Side-chain replacements in a nanobody designed against a recombinase domain-containing protein

The target, a recombinase domain-containing protein from an Acidobacteriota bacterium, is represented by this sequence: MPTMRVRETVWEPPSPHQLLEKARKGWTLVALEWEREMGPEEAASMGLACDVPFGLRIAANSLTLEEDPKERDVLTAMLDLLVQDDLRFSEIASALNEKGYHRRGGQAWTQSAVFEMLPRVVEVAPTILKSDQWEALKSRL

The starting nanobody, which serves as the first baseline, is: QVQLQESGGGLVQPGGSLRLSCAASGSISSARWMGWYRQPPGKQREWVATIFSTGRTEYADSVKGRFAISRDNAKNTVYLQMNDLKPEDTAVYYCNAYKNNASSWGQGTQVTVSS

Folding the sequences together gives this model.
Amino acid sequence: MPTMRVRETVWEPPSPHQLLEKARKGWTLVALEWEREMGPEEAASMGLACDVPFGLRIAANSLTLEEDPKERDVLTAMLDLLVQDDLRFSEIASALNEKGYHRRGGQAWTQSAVFEMLPRVVEVAPTILKSDQWEALKSRL
Amino acid sequence: QVQLQESGGGLVQPGGSLRLSCAASGSISSARWMGWYRQPPGKQREWVATIFSTGRTEYADSVKGRFAISRDNAKNTVYLQMNDLKPEDTAVYYCNAYKNNASSWGQGTQVTVSS
């Protein structure tokens, strides 16, 4: 037998009596949808906490990503260190900390944090480094 | 997608040695880097060592001087030589490869260091 589905907007939750009357008429409840407004702080944190790549931030329109100048400066500093000599990750972390750069959330850099940033650093390097610098770095990584 | 399989874990006394192996289903010479992580009991997974396609190596400070990562491209295998083992080295050890902008992970091998 084919089924019929209807969607009703309600101004308050259905009472048990209302649900029973629908059931007596042969309806089955298939969905309830809830919505609420998010505060500005909650909406901003959802992108930053989970999915926003380092160097980017949620734009004021809340729909797109844009460059974060402070984080971009950190990426640039890290790339400058990587290009110079074959510094160990612990040395890169120390240099970033000495220059006052921090990870997202204000934490100090560690050697493991430098390593874990490498995929992002490699992704952005062509937009920051000159072509010959980028080719040289690629040959060392 | 690369499939990775660790082996060589086991029970060892403090001060002892083990060599872990990570066999890959494809050529490891095309991976940008490969490495080892470990997850101690009740703790988050932590980085241990990495070997880059160039042969360059990097180590967490806690294992530097005791562990050595190496690779054999002909056997498609990465090794972790672990010397002077300590109880705090007890963990599940995972092999990792970064290739084609993606990470692949092994299933892990248990290392237990106990007196």

The site centres on a helical stretch of the target bearing Gln111, Ser112, Phe115, Glu116, Leu118 and Pro119. It is flanked by Leu87, Arg88 and Phe89 and by the C-terminal Arg140 and Leu141. The nanobody meets it with all three CDR loops and with framework residues Tyr37, Trp47 and Asp61. Numbering is sequential along each chain rather than by an antibody convention. All structures and effects described here are model predictions, untested by experiment.

The first variant is Glu58Val/Tyr98Val. The binder's Glu58, in CDR2, rests against target Arg88 and Phe89 and hydrogen-bonds to the Phe89 backbone, while Tyr98, in CDR3, lies on target Pro119. The variant is predicted to bind far worse, and no reliable complex is obtained. Valine offers neither a hydrogen-bonding group nor a ring to cover proline, so either replacement could be responsible.

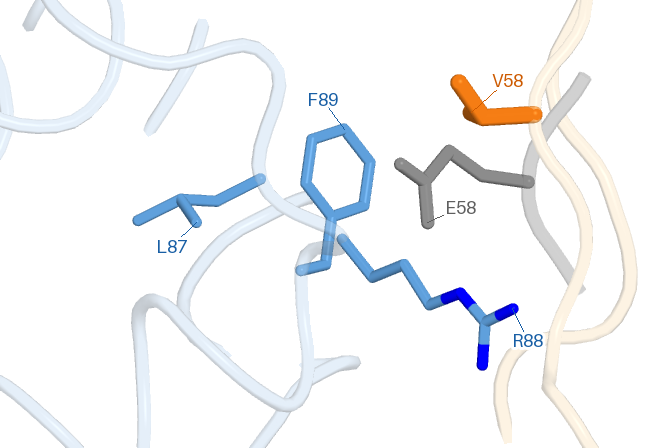
Glu58Val beside target Leu87, Arg88 and Phe89, with the old side chain in gray, the new one in orange and the target's residues in blue. Dashes in these pictures mark polar contacts in a single prediction; the text counts only contacts that most of the models share.

Glu58His alters only the binder's contact with target Arg88 and Phe89. Predicted affinity decreases sharply, and the nanobody has no dependable placement. Histidine can form hydrogen bonds, but it probably cannot reproduce the reach and negative charge of glutamate beside an arginine.

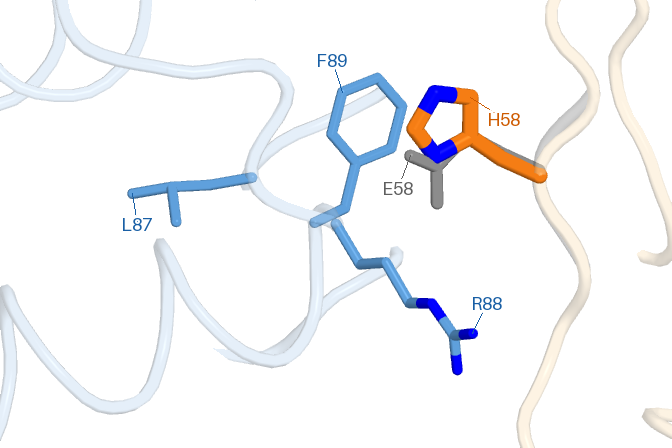
Glu58His, overlaid on the earlier design's pose, with target Leu87, Arg88 and Phe89.

Thr50Trp/Ser53Ile changes two CDR2 residues: Thr50 sits against target Phe115, and Ser53 hydrogen-bonds to the backbone of target Leu141. The pair underperforms badly in silico, leaving the binding mode uncertain. Tryptophan may be too large for the space beside Phe115, although isoleucine's contribution cannot be separated out.

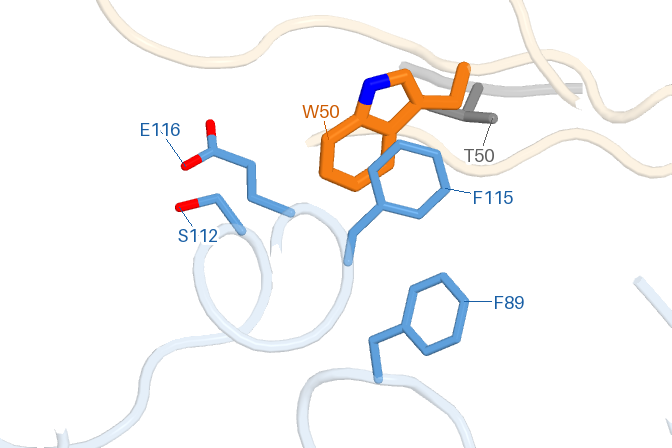
Thr50Trp with target Phe89, Ser112, Phe115 and Glu116.

In Trp33Met/Arg56Tyr, the CDR1 tryptophan being replaced spans target Phe115, Leu118 and Pro119, and the CDR2 arginine hydrogen-bonds to the backbone of target Leu87. The combination is predicted to weaken binding greatly, with no credible docked structure. Methionine is hydrophobic but lacks a broad, flat face, and tyrosine may be unable to reach the backbone as arginine does.

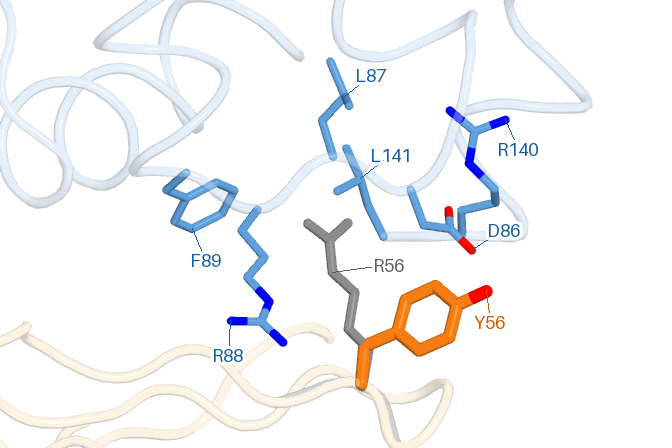
Arg56Tyr, superimposed on the earlier pose, with target Asp86, Leu87, Arg88, Phe89, Arg140 and Leu141.

Tyr59Asn concerns a CDR2 residue whose backbone hydrogen-bonds to target Gln111. Predicted affinity is essentially unchanged. Asn59 makes the same bond, as is reasonable for a contact that does not use the side chain. The baseline keeps Tyr59.

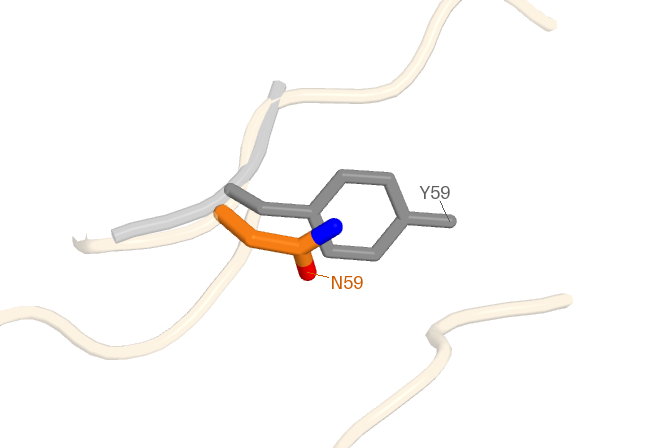
Tyr59Asn, with no target residue near enough to be drawn.

Ser53Thr adds a methyl group to the binder residue that bonds to the backbone of target Leu141. This variant performs about as well as the baseline in silico and is not carried forward. Thr53 only grazes Leu141, while the binder's Arg32 settles against target Val122. The serine's hydrogen bond therefore appears dispensable, or at least easily offset.

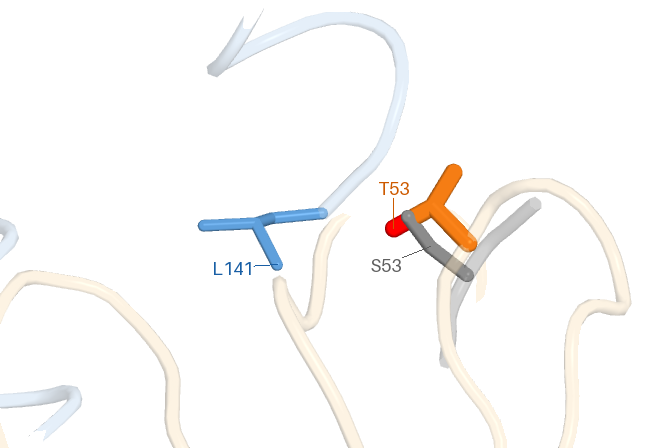
Ser53Thr next to target Leu141.

Trp33Glu/Thr50Asn replaces two binder residues that touch target Phe115, with Trp33 also covering Leu118 and Pro119. The variant is predicted to bind much worse, and its position on the target is unresolved. A likely reason is that charged and amide groups give up favourable contact with water and gain little against this nonpolar patch.

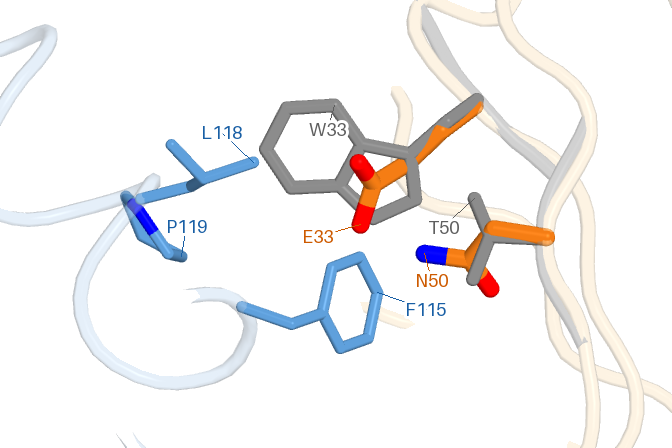
Trp33Glu/Thr50Asn, laid over the earlier pose, with target Phe115, Leu118 and Pro119.

Phe52His/Tyr98Phe exchanges one ring for another at two positions. The binder's Phe52, in CDR2, lies among target Phe89, Leu118 and Leu141, and Tyr98 covers Pro119. A large decrease in predicted affinity follows, without a trustworthy model of the complex. The more polar histidine may suit its hydrophobic neighbours poorly, but the loss of the tyrosine hydroxyl could also matter.

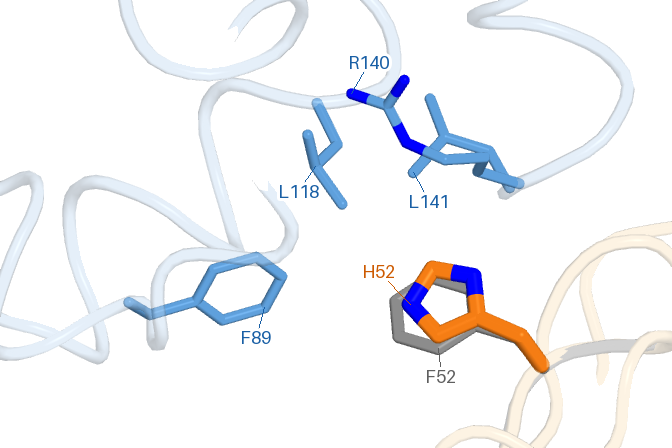
Phe52His, placed on the earlier pose, with target Phe89, Leu118, Arg140 and Leu141.

Arg32Ser/Arg56Gly removes two of the binder's arginines. Arg32, in CDR1, brushes target Val122 and Leu141, while Arg56 bonds to the Leu87 backbone. Together the replacements are predicted to weaken binding severely, and no clear binding mode emerges. Glycine cannot supply the side-chain hydrogen bond and may loosen CDR2, though Ser32 could share the cost.

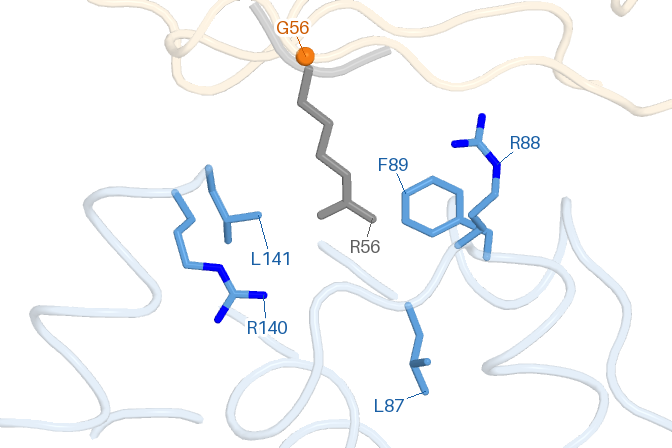
Arg56Gly with target Leu87, Arg88, Phe89, Arg140 and Leu141.

Phe52Met/Arg56Gln alters both the ring lying among target Phe89, Leu118 and Leu141 and the arginine that reaches Leu87. It underperforms by a wide margin in silico and cannot be placed reliably. Methionine remains nonpolar and glutamine can still donate a hydrogen bond, which suggests that shape, length or charge matters at one or both positions.

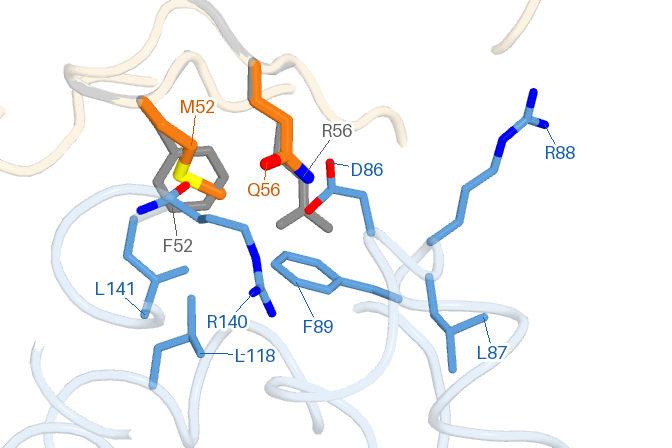
Phe52Met/Arg56Gln, overlaid on the earlier pose, with target Asp86, Leu87, Arg88, Phe89, Leu118, Arg140 and Leu141.

Arg32Ile/Ser53Phe puts hydrophobic side chains where the binder's Arg32 skims target Val122 and Leu141 and where Ser53 bonds to the Leu141 backbone. Predicted affinity decreases steeply, with no convincing complex. A phenyl ring might crowd the target's C-terminus, but the available contacts do not establish the cause.

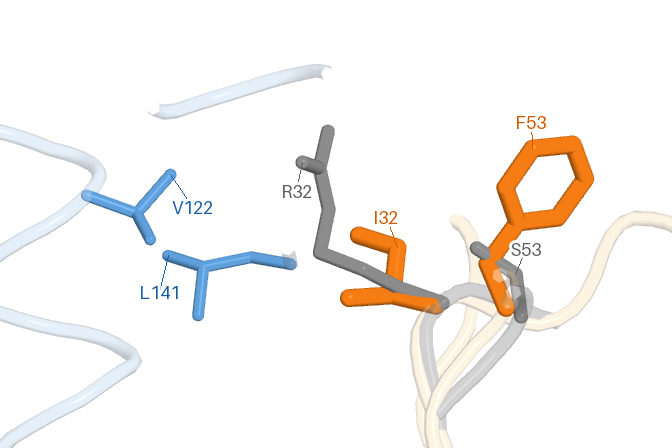
Arg32Ile/Ser53Phe, superimposed on the earlier pose, with target Val122 and Leu141.

Arg32Lys/Tyr98Asp changes the binder's light contact with target Val122 and Leu141, together with the ring over Pro119. This variant is predicted to bind far worse, and its orientation is uncertain. Lysine preserves the positive charge, so the more plausible cause is a short acid replacing the aromatic cover on proline, although neither replacement is examined alone.

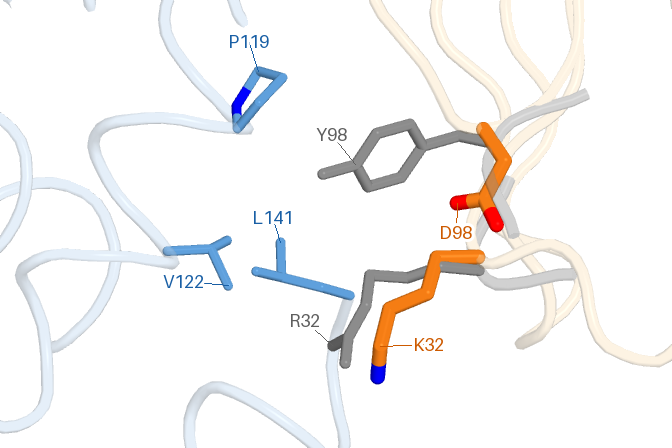
Arg32Lys/Tyr98Asp with target Pro119, Val122 and Leu141.

Ser53Glu/Thr54Val changes neighbouring CDR2 residues, of which Ser53 bonds to the backbone of target Leu141 and Thr54 leans on Arg140. The pair is predicted to strengthen binding and becomes the baseline. Glu53 makes only marginal contact with Leu141, whereas Val54 lies against Ser139, Arg140 and Leu141. Exchanging threonine's hydroxyl for a methyl group may let the loop fit the target's tail more closely, but the gain belongs to the pair.

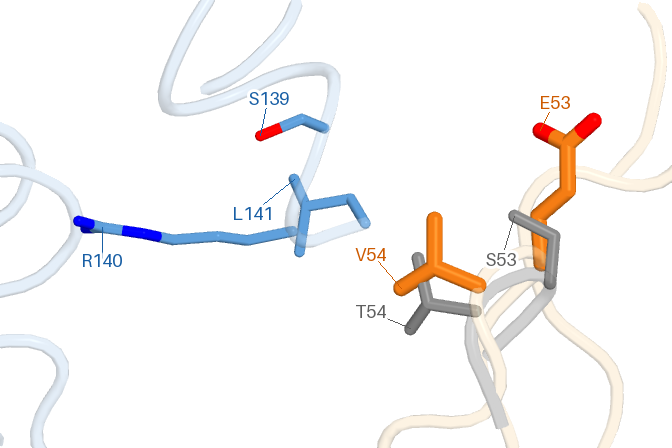
Thr54Val/Ser53Glu with target Ser139, Arg140 and Leu141.

On this baseline, Thr50Ala/Ser103Ile shrinks the binder residue against target Phe115 and enlarges a CDR3 residue that has no persistent target contact. The variant outperforms the baseline in silico, and both replacements are retained. Ala50 still meets Phe115, and Ile103 lightly touches Pro119. Binder Trp33 also gains contact with target Val122, and binder Tyr37 with Glu116. A small nonpolar residue at position 50 may let the surfaces settle together, consistent with the results for variants containing tryptophan or asparagine there, but Ile103 may contribute too.

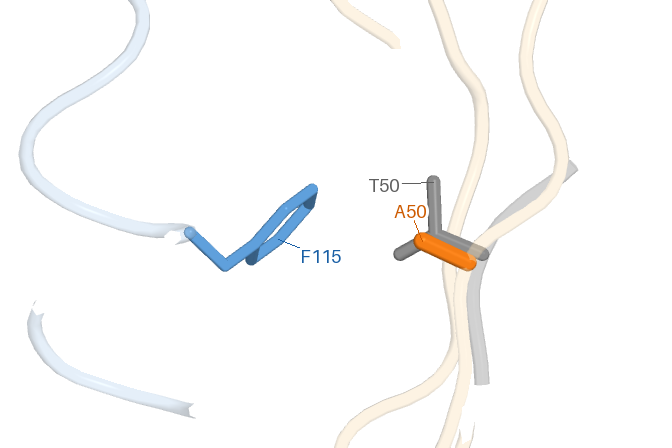
Thr50Ala against target Phe115.

Arg32Trp replaces a CDR1 side chain that, in the current baseline, is only loosely in touch with target Lys138 and Leu141. Predicted affinity increases, and the replacement joins the baseline. Trp32 nestles against Val122, Trp134, Lys138 and Leu141, and the binder's Tyr98 now reaches Val122 as well. The indole probably fills a largely hydrophobic recess that arginine leaves underused, while also removing a positive charge near Lys138. The smaller serine, isoleucine and lysine tried earlier would offer less surface, though each came with another replacement.

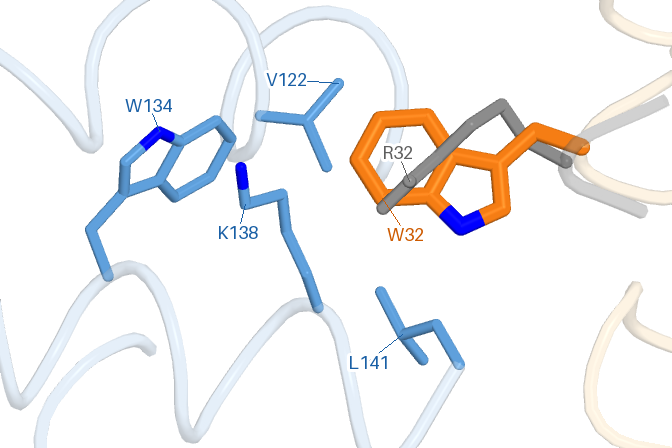
Arg32Trp among target Val122, Trp134, Lys138 and Leu141.

Glu58Asp/Tyr98Phe shortens the binder's acid at target Arg88 and Phe89 and removes the hydroxyl from the ring that now covers Pro119 and Val122. The variant is predicted to bind much worse and is set aside. Locally, little seems lost: Asp58 keeps glutamate's contacts and adds a salt bridge to Arg88, and Phe98 covers the same residues as tyrosine.

Elsewhere, binder Trp47 gains contact with target Phe89 and a backbone hydrogen bond to Ser112, but binder Lys64 approaches the like-charged Arg88. Three binder-to-target contacts disappear: the Tyr37 hydrogen bond to Glu116, the packing of Phe52 on Phe115, and the backbone hydrogen bond between Val54 and Leu141. The shorter acid may pull the nanobody out of register, although Phe98 also appeared in an earlier variant that fared poorly and cannot be excused.

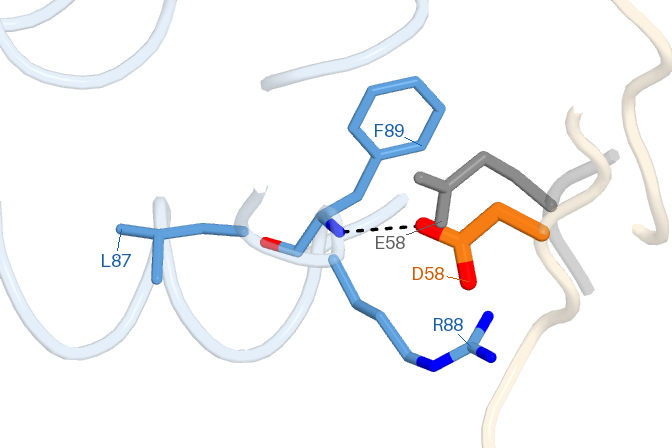
Glu58Asp with target Leu87, Arg88 and Phe89.

The best design overall carries Arg32Trp/Thr50Ala/Ser53Glu/Thr54Val/Ser103Ile. It is predicted to bind far better than the starting nanobody, and its interface is modelled with confidence. Its sequence is: QVQLQESGGGLVQPGGSLRLSCAASGSISSAWWMGWYRQPPGKQREWVAAIFEVGRTEYADSVKGRFAISRDNAKNTVYLQMNDLKPEDTAVYYCNAYKNNAISWGQGTQVTVSS

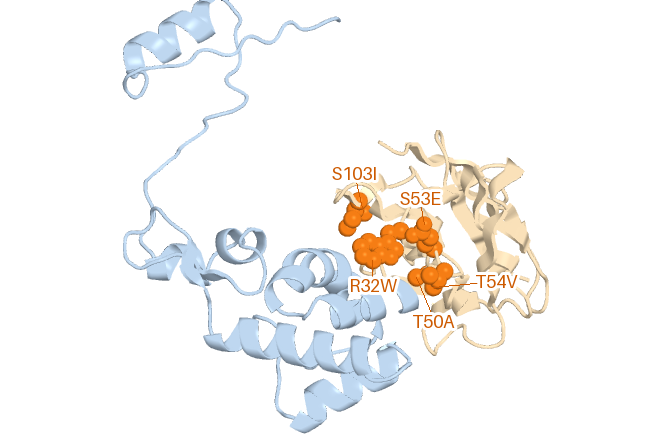
The whole final complex, with the target in pale blue, the binder in pale orange and side chains that differ from the start as orange spheres.

For this target, the predictions favor broad aromatic cover of the hydrophobic surface. Binder Trp33, Tyr37, Trp47 and Phe52 surround target Phe115, with Trp33 and Phe52 also meeting Leu118, while Tyr98 covers Pro119 and Val122. Trp32 extends this cover to Trp134, Lys138 and Leu141, and is the only gain traced to a single replacement. Small nonpolar residues are favored at position 50, against Phe115, and at position 54, against the target's tail, though each arrived with a partner.

At the polar edge, the predictions favor keeping Glu58 beside target Arg88 and Phe89, Arg56 within reach of the Leu87 backbone, and the Tyr37 hydrogen bond to Glu116. Position 59 binds through its backbone and accepts asparagine, and position 53 accommodates threonine or, alongside Val54, glutamate. The predictions argue against bulk at position 50, against polar or non-aromatic substitutes at positions 33, 52 and 98, and against even conservative changes to Glu58 or Tyr98, with the caution that most of this evidence comes from paired replacements.